The binder covers a stretch of β-sheet on a bacterial Pleckstrin homology domain-containing protein, along with parts of a neighbouring helix and loops. This surface offers an exposed strand edge and a patch of aromatic and aliphatic side chains bordered by lysines.

Target sequence: MDKLGWIKDLVLSEQKMEESGMIDMNRGFDAKKILQEETIDYLQDLKSGFMEVTSAFNEMKGSTLGQIKIYGISNTIADFMLFRNGLKLIFSAKRAGEVIIRFTTVADSYIPSTQQNSQGETVGEDVLNASWGAYGQLVWKYKGHAVNLDYLVRYYMTRFIQESAR

Starting minibinder, 73 residues: SILLTMITDRYNVYLWRVEVDDEAGITTYGAVVVDKATGKPVTETRLFRLPTEFADDDAIFMAFERVAAELLQ

Predicted structure:
Amino acid sequence: MDKLGWIKDLVLSEQKMEESGMIDMNRGFDAKKILQEETIDYLQDLKSGFMEVTSAFNEMKGSTLGQIKIYGISNTIADFMLFRNGLKLIFSAKRAGEVIIRFTTVADSYIPSTQQNSQGETVGEDVLNASWGAYGQLVWKYKGHAVNLDYLVRYYMTRFIQESAR
Amino acid sequence: SILLTMITDRYNVYLWRVEVDDEAGITTYGAVVVDKATGKPVTETRLFRLPTEFADDDAIFMAFERVAAELLQ
């Protein structure tokens, strides 16, 4: 299990290099190509994790009131958002190796622009950055700390539910 | 053009822009529910309209959210 986790990581890393064709490029390691592919995969994994927890939340709540909804954003490769009670939680690939996580409210767009504060205020923004680990594996970090995907889902879902509560 | 996709366990609800009528000042949108397992529509296309000058991203999103909820009932 954990005592074999390091060898599993090495196997997975080698397999990704082989699948990407990176080994064929001058001992060649095309970090940009892999980073693009891994960023897309990471967003898809996050979305799947949020879909599972959202389904459980909505089912346990049992009411149509205050349900969490998930949307794919079509002008992007893999961006998605959660919506509840006027609060959006948006996950975006800003660039390869960079994921932005943003809380935004729904704005009243029918009000003239002379009112300041504006369209949908950003309540908070966090950045996840990918970096290469010691064995060529990709590691996602928040403020320099490696983060586990399941922990991220739990953390942001908890915040989202609490902040979208009425 | 698909603008947004509402994602559930069984269905996707797609949103797209159908038409901008400059003379009337109206933009028309379409929404449809698709079964994820079959890839086929399970509703007819629902059309809805917004005044073009008020059809910013949030207004479109809120109208779509309401239409999608109605289609999934």
């Amino acid at each position: 299990m954990d005592k074999l986790g390091w060898i599993k990581d090495l196997v997975l890393s080698e397999q990704k290099m082989e699948e990407s064709g990176m080994i064929d490029m001058n001992r060649g390691f095309d970090a940009k190509k892999i980073l693009q592919e891994e960023t897309i995969d990471y967003l898809q994994d996050l979305k799947s994790g949020f879909m599972e927890v959202t389904s459980a939340f909505n089912e346990m709540k049992g009411s149509t009131l205050g349900q969490i909804k998930i949307y794919g954003i079509s002008n992007t490769i893999a961006d998605f958002m959660l919506f509840r009670n006027g609060l959006k939680l948006i996950f975006s690939a800003k660039r390869a190796g960079e994921v932005i996580i943003r809380f935004t409210t729904v704005a009243d767009s029918y009000i003239p622009s002379t009112q300041q504060n504006s369209q949908g205020e950003t309540v908070g923004e966090d950045v996840l950055n990918a970096s290469w680990g010691a064995y060529g594996q990709l590691v996602w970090k928040y403020k320099g700390h490696a983060v586990n995907l399941d922990y991220l889902v739990r953390y942001y879902m908890t915040r989202f539910i609490q902040e979208s509560a009425r | 053009s698909i603008l947004l996709t509402m994602i559930t366990d069984r269905y996707n609800v797609y949103l797209w822009r159908v038409e901008v009528d400059d003379e009337a000042g109206i933009t028309t949108y379409g929404a449809v529910v698709v079964d994820k397992a079959t890839g086929k529509p399970v509703t007819e296309t629902r059309l809805f309209r917004l005044p073009t000058e008020f059809a910013d991203d949030d207004a479109i999103f809120m109208a779509f959210e309401r239409v999608a909820a109605e289609l999934l009932q």

Every structure and outcome described here is a computed prediction, with no binding measured in the laboratory.

In the starting design, the binder's first strand pairs with the target's strand edge, while its first helix lies over the hydrophobic patch. Below, target residues are always identified as such, and all others belong to the binder.

## Mutant 1: D56L

For D56L, the predicted outcome is a large loss of affinity against the starting design. D56 sits in the loop just before the helix and has no lasting contact with the target, yet with leucine there the binder cannot be placed reliably. Aspartate often caps the start of a helix, so the cost may lie in the binder's own structure.

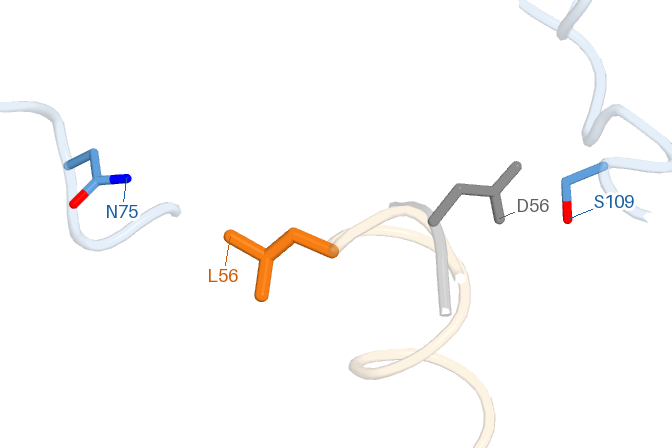
D56L overlaid on the earlier design's pose near target N75 and S109, with the old side chain gray, the new one orange and target residues blue. These views use one predicted model apiece and draw its polar contacts as dashes; a bond that most other predictions lack is treated as absent in the text.

## Mutant 2: A69D

After A69D, the predicted affinity for the target is higher. Alanine at this helix position only grazes target K69, whereas aspartate forms a salt bridge with it. Extra negative charge beside the lysine probably explains the gain, and A69D is carried forward.

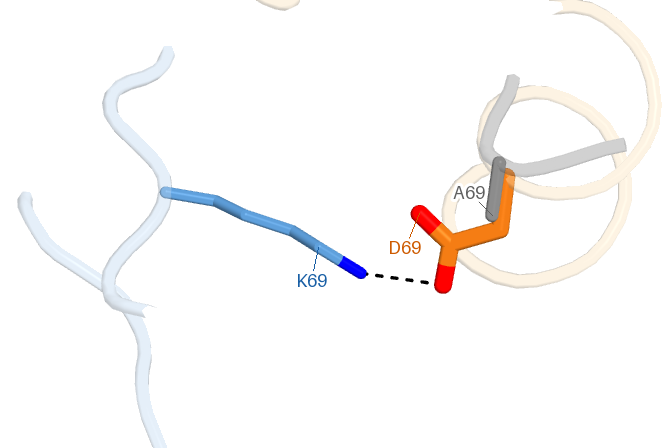
A69D beside target K69.

## Mutant 3: E53L+F64Y

With E53L+F64Y, modelled affinity falls below that of the best design so far. Loop residue E53 brushes target P112, while leucine finds no stable partner. In the helix, either ring at position 64 rests against target Y71. The contacts change little and do not show which substitution is responsible.

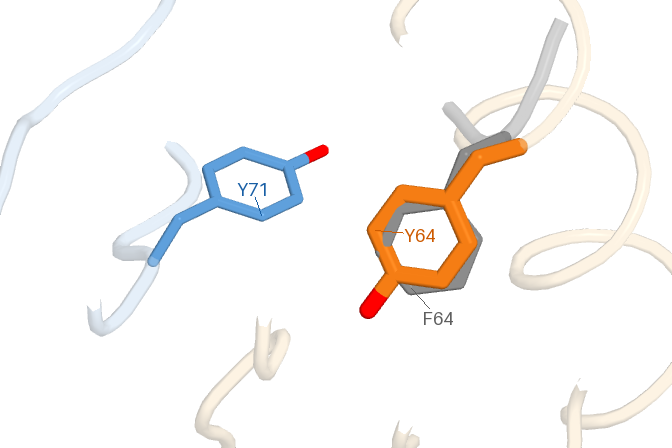
F64Y beside target Y71.

## Mutant 4: D57L

The prediction for D57L is a loss of affinity. Neither side chain at this position, at the start of the helix, engages the target consistently, so contacts do not explain the result. One possibility is that the negative charge stabilizes the helix's amino end.

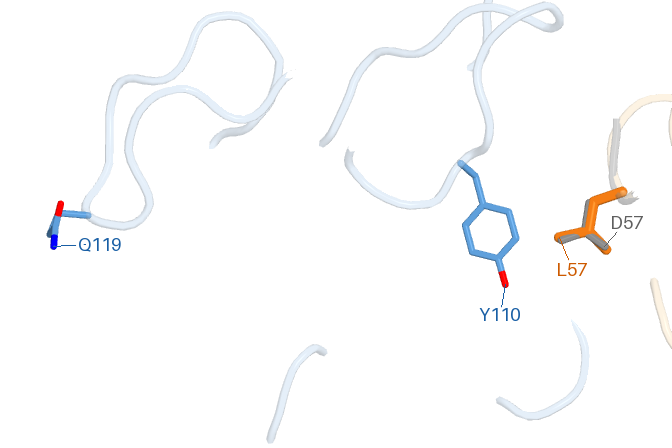
D57L with target Y110 and Q119.

## Mutant 5: M6S+D58N

After M6S+D58N, the computed affinity is much lower, and no dependable binding arrangement emerges. In the strand, M6 had lain against target K69 and Y71. In the helix, D58 had formed a salt bridge with target K88, touched target V106 and hydrogen-bonded to the backbone of target A107 and G120. Serine removes hydrophobic bulk and asparagine removes charge, so either could be to blame.

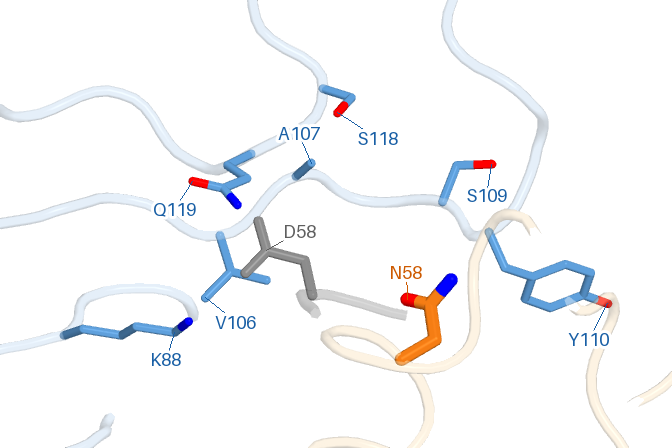
D58N overlaid on the earlier design's pose, with target residues including K88, V106 and A107.

## Mutant 6: M6L

M6L improves predicted affinity over the best design so far. Leucine meets target K69 and Y71 just as methionine does. It may fill that space with less flexibility to lose on binding, and it is kept alongside A69D.

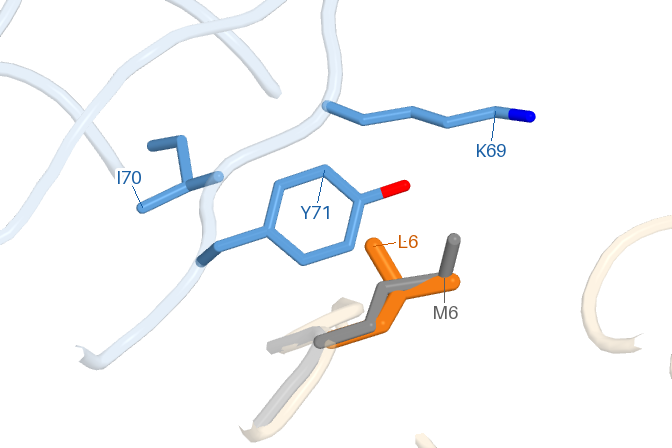
M6L with target K69, I70 and Y71.

## Mutant 7: L6V

For L6V, the expected result is a large loss of affinity. Leucine's packing against target K69 and Y71 gives way to a complex with no well-defined geometry. Valine is hydrophobic and suits strands, but it is shorter and branches next to the backbone, which suggests that position 6 needs reach.

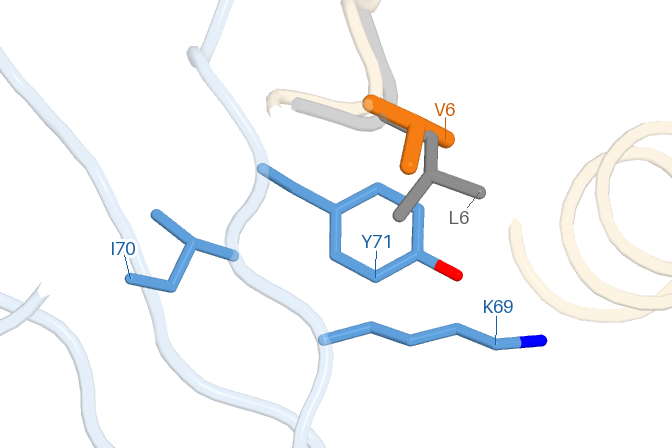
L6V with target K69, I70 and Y71.

## Mutant 8: F61W

After F61W, the modelled affinity is far lower. From the helix, F61 nestles among target Y71, M81, F83, K88 and V106. Tryptophan keeps these partners except target K88, and D58 loses its hydrogen bond to the backbone of target G120. The larger ring may crowd the site and shift the helix.

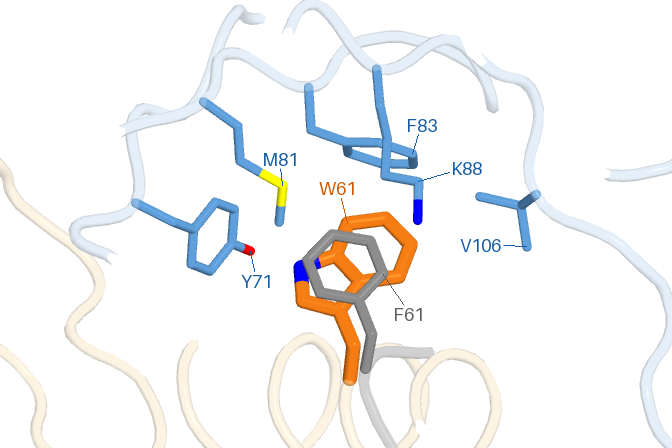
F61W among target Y71, M81, F83, K88 and V106.

## Mutant 9: I7V+D9Y

I7V+D9Y leaves predicted affinity far below that of the best design so far. In the strand, valine preserves isoleucine's contact with target M51 and its backbone pairing with target I70. In the following loop, tyrosine gives up D9's hydrogen bond to target S55 and gains nothing lasting. That bond is the more visible loss, although the smaller side chain at position 7 may also matter.

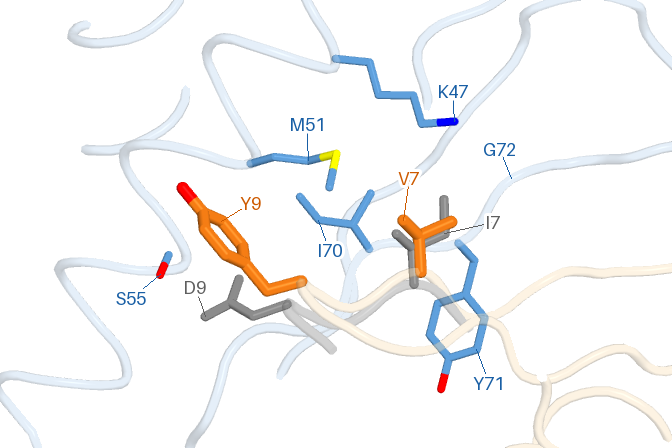
I7V+D9Y with target residues including M51, S55 and I70.

## Mutant 10: L4M+L6Y

For L4M+L6Y, the predicted outcome is a large gain of affinity. Position 4 moves its contact from target I73 to target Y71, and tyrosine at position 6 retains target K69 and Y71. Both strand side chains now meet the same target ring, plausibly enclosing it better, though neither can be credited alone. The pair is carried forward, even though D58 loses its bond to target G120 and F61 its contact with target K88.

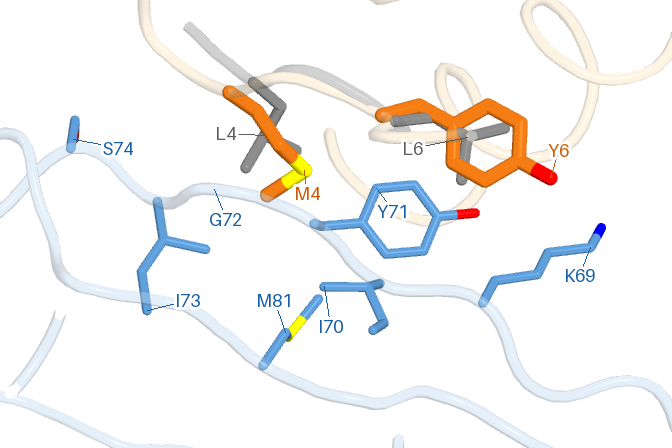
L4M+L6Y with target residues including K69, Y71 and I73.

## Mutant 11: L3V+E65D

After L3V+E65D, the computed affinity is lower. L3 pairs through its backbone with target S74, while valine only skims target I73 and S74. In the helix, aspartate keeps E65's salt bridge to target K69 but trades packing against target F83 for a hydrogen bond to target Y71. Either the looser strand end or the shorter acid could account for the drop.

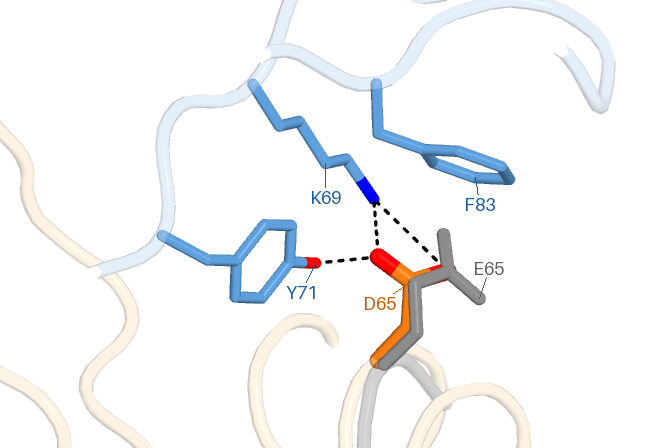
E65D with target K69, Y71 and F83.

## Mutant 12: E65W

E65W diminishes predicted affinity relative to the best design so far. Tryptophan still lies against target F83 but cannot form the salt bridge with target K69. Charge at position 65 therefore seems useful even with D69 nearby.

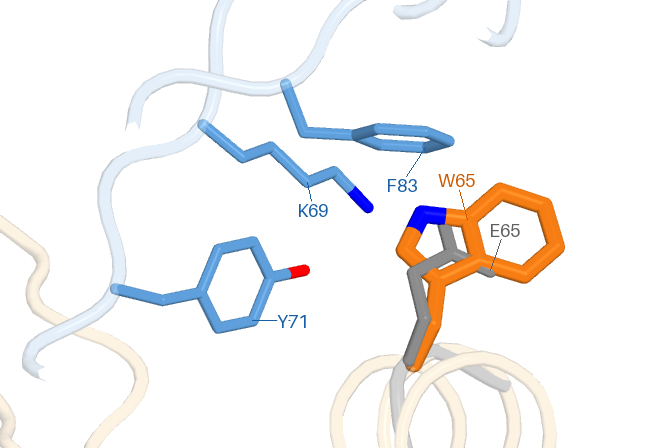
E65W with target K69, Y71 and F83.

## Mutant 13: I2D+M4N

The prediction for I2D+M4N is a large loss of affinity, with the binder's position left uncertain. Beforehand, I2, just ahead of the strand, makes glancing contact with target S74, and M4 leans on target Y71. Losing methionine's hydrophobic contact is a reasonable explanation, but both new residues are polar and poor strand formers, and their effects cannot be separated.

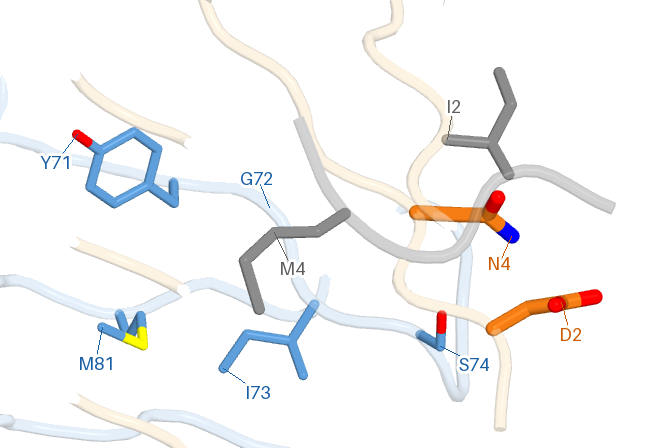
I2D+M4N with target residues including Y71, I73 and S74.

## Mutant 14: L3D

After L3D, the expected affinity is lower. The backbone hydrogen bond to target S74 survives, so the contacts offer no explanation. Aspartate generally favors strands less than leucine does and may make this segment less stable.

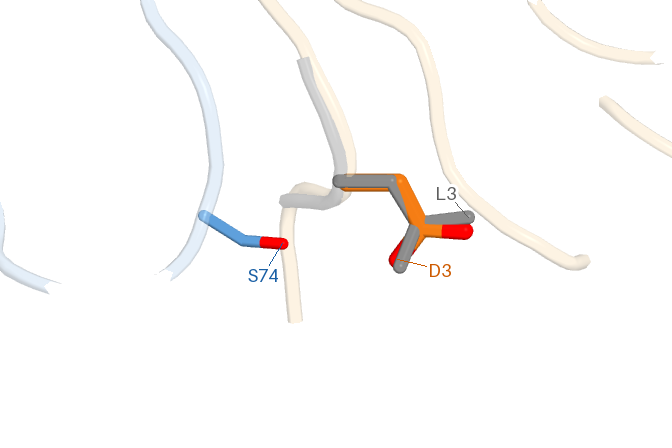
L3D beside target S74.

## Mutant 15: F64Y

With F64Y alone, modelled affinity drops far below that of the best design so far. The ring still meets target Y71, but I7 loses its packing against target I70. The added hydroxyl may be hard to accommodate and may disturb the nearby strand. This agrees in direction with mutant 3, which carries F64Y in a different background.

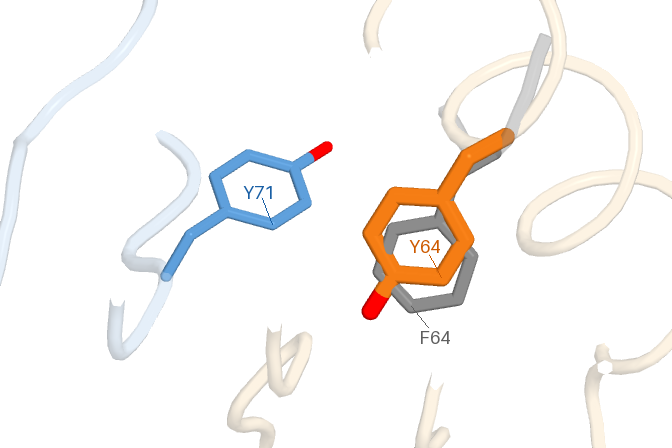
F64Y next to target Y71.

## Mutant 16: Y6L+F61L

For Y6L+F61L, the predicted outcome is essentially no change in affinity. L6 keeps tyrosine's contacts with target K69 and Y71, and L61 keeps target Y71, M81 and F83 while losing target V106. Packing also lapses between M4 and target Y71, and between I7 and target I70. Leucines apparently cover the central patch adequately, although opposing effects could be cancelling. The best design so far retains Y6 and F61.

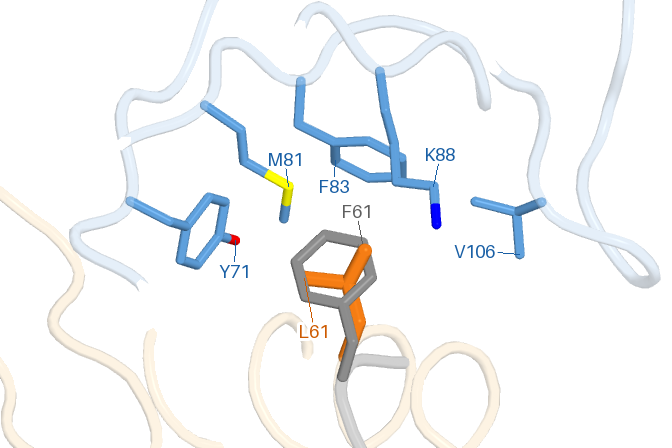
F61L among target Y71, M81, F83, K88 and V106.

## Mutant 17: D58Y

After D58Y, the computed affinity is much lower. Tyrosine still touches target V106, but the salt bridge to target K88 and the hydrogen bond to the backbone of target A107 disappear. M62 also parts from target V106. This site appears to suit a compact, charged side chain, consistent with mutant 5.

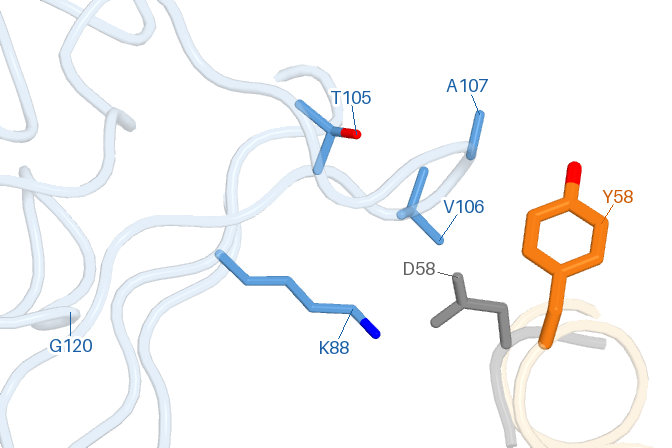
D58Y with target residues including K88, V106 and A107.

## Mutant 18: F64Q

F64Q sharply reduces predicted affinity compared with the best design so far. Phenylalanine had rested against target Y71, and with glutamine the binder has no convincing placement. Together with F64Y, this suggests that position 64 tolerates polar groups poorly.

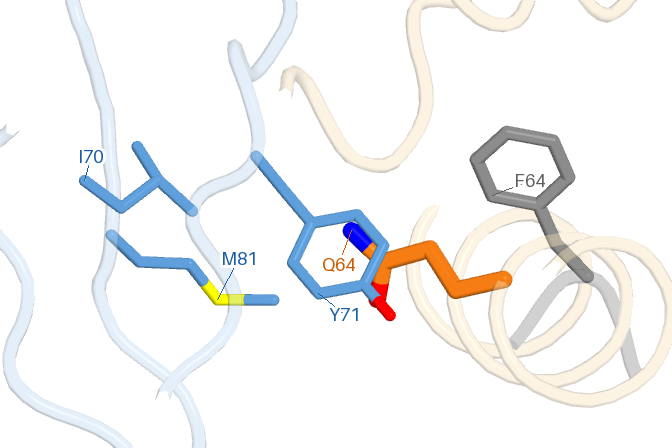
F64Q overlaid on the earlier design's pose, with target I70, Y71 and M81.

## What this target wants

The best design overall is mutant 10, which carries L4M+M6Y+A69D relative to the start. It ranks far above the starting design in predicted affinity, and its interface is modelled with confidence.

Final sequence: SILMTYITDRYNVYLWRVEVDDEAGITTYGAVVVDKATGKPVTETRLFRLPTEFADDDAIFMAFERVADELLQ

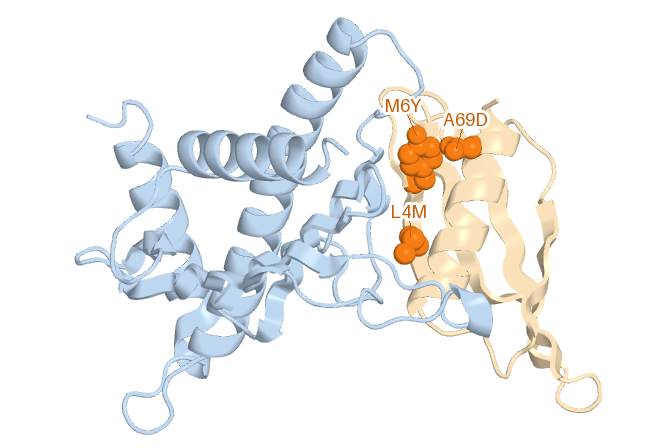
The whole final complex, with the target pale blue, the binder pale orange and the side chains that differ from the start as orange spheres.

The predictions favor a binder strand whose backbone at positions 3, 5 and 7 pairs with target S74, G72 and I70. At its far end, I7 covers target M51 and D9 hydrogen-bonds to target S55, though these positions are tested only together.

They also favor hydrophobic side chains gathered around target Y71. Methionine at position 4 and tyrosine at position 6 do best as a pair, and leucine also serves at position 6. Position 61 takes phenylalanine, or leucine in the company of L6, while position 64 prefers phenylalanine to either alternative tried. Around this core, acids match the target's lysines: D58 pairs with target K88, and E65 and D69 pair with target K69.

The predictions argue against short side chains at position 6, tryptophan at position 61, polar groups at position 64, aspartate at position 3 and removal of the acids at positions 58 and 65. They also disfavor leucine in place of D56 or D57, a reminder that residues with no lasting target contact can still matter.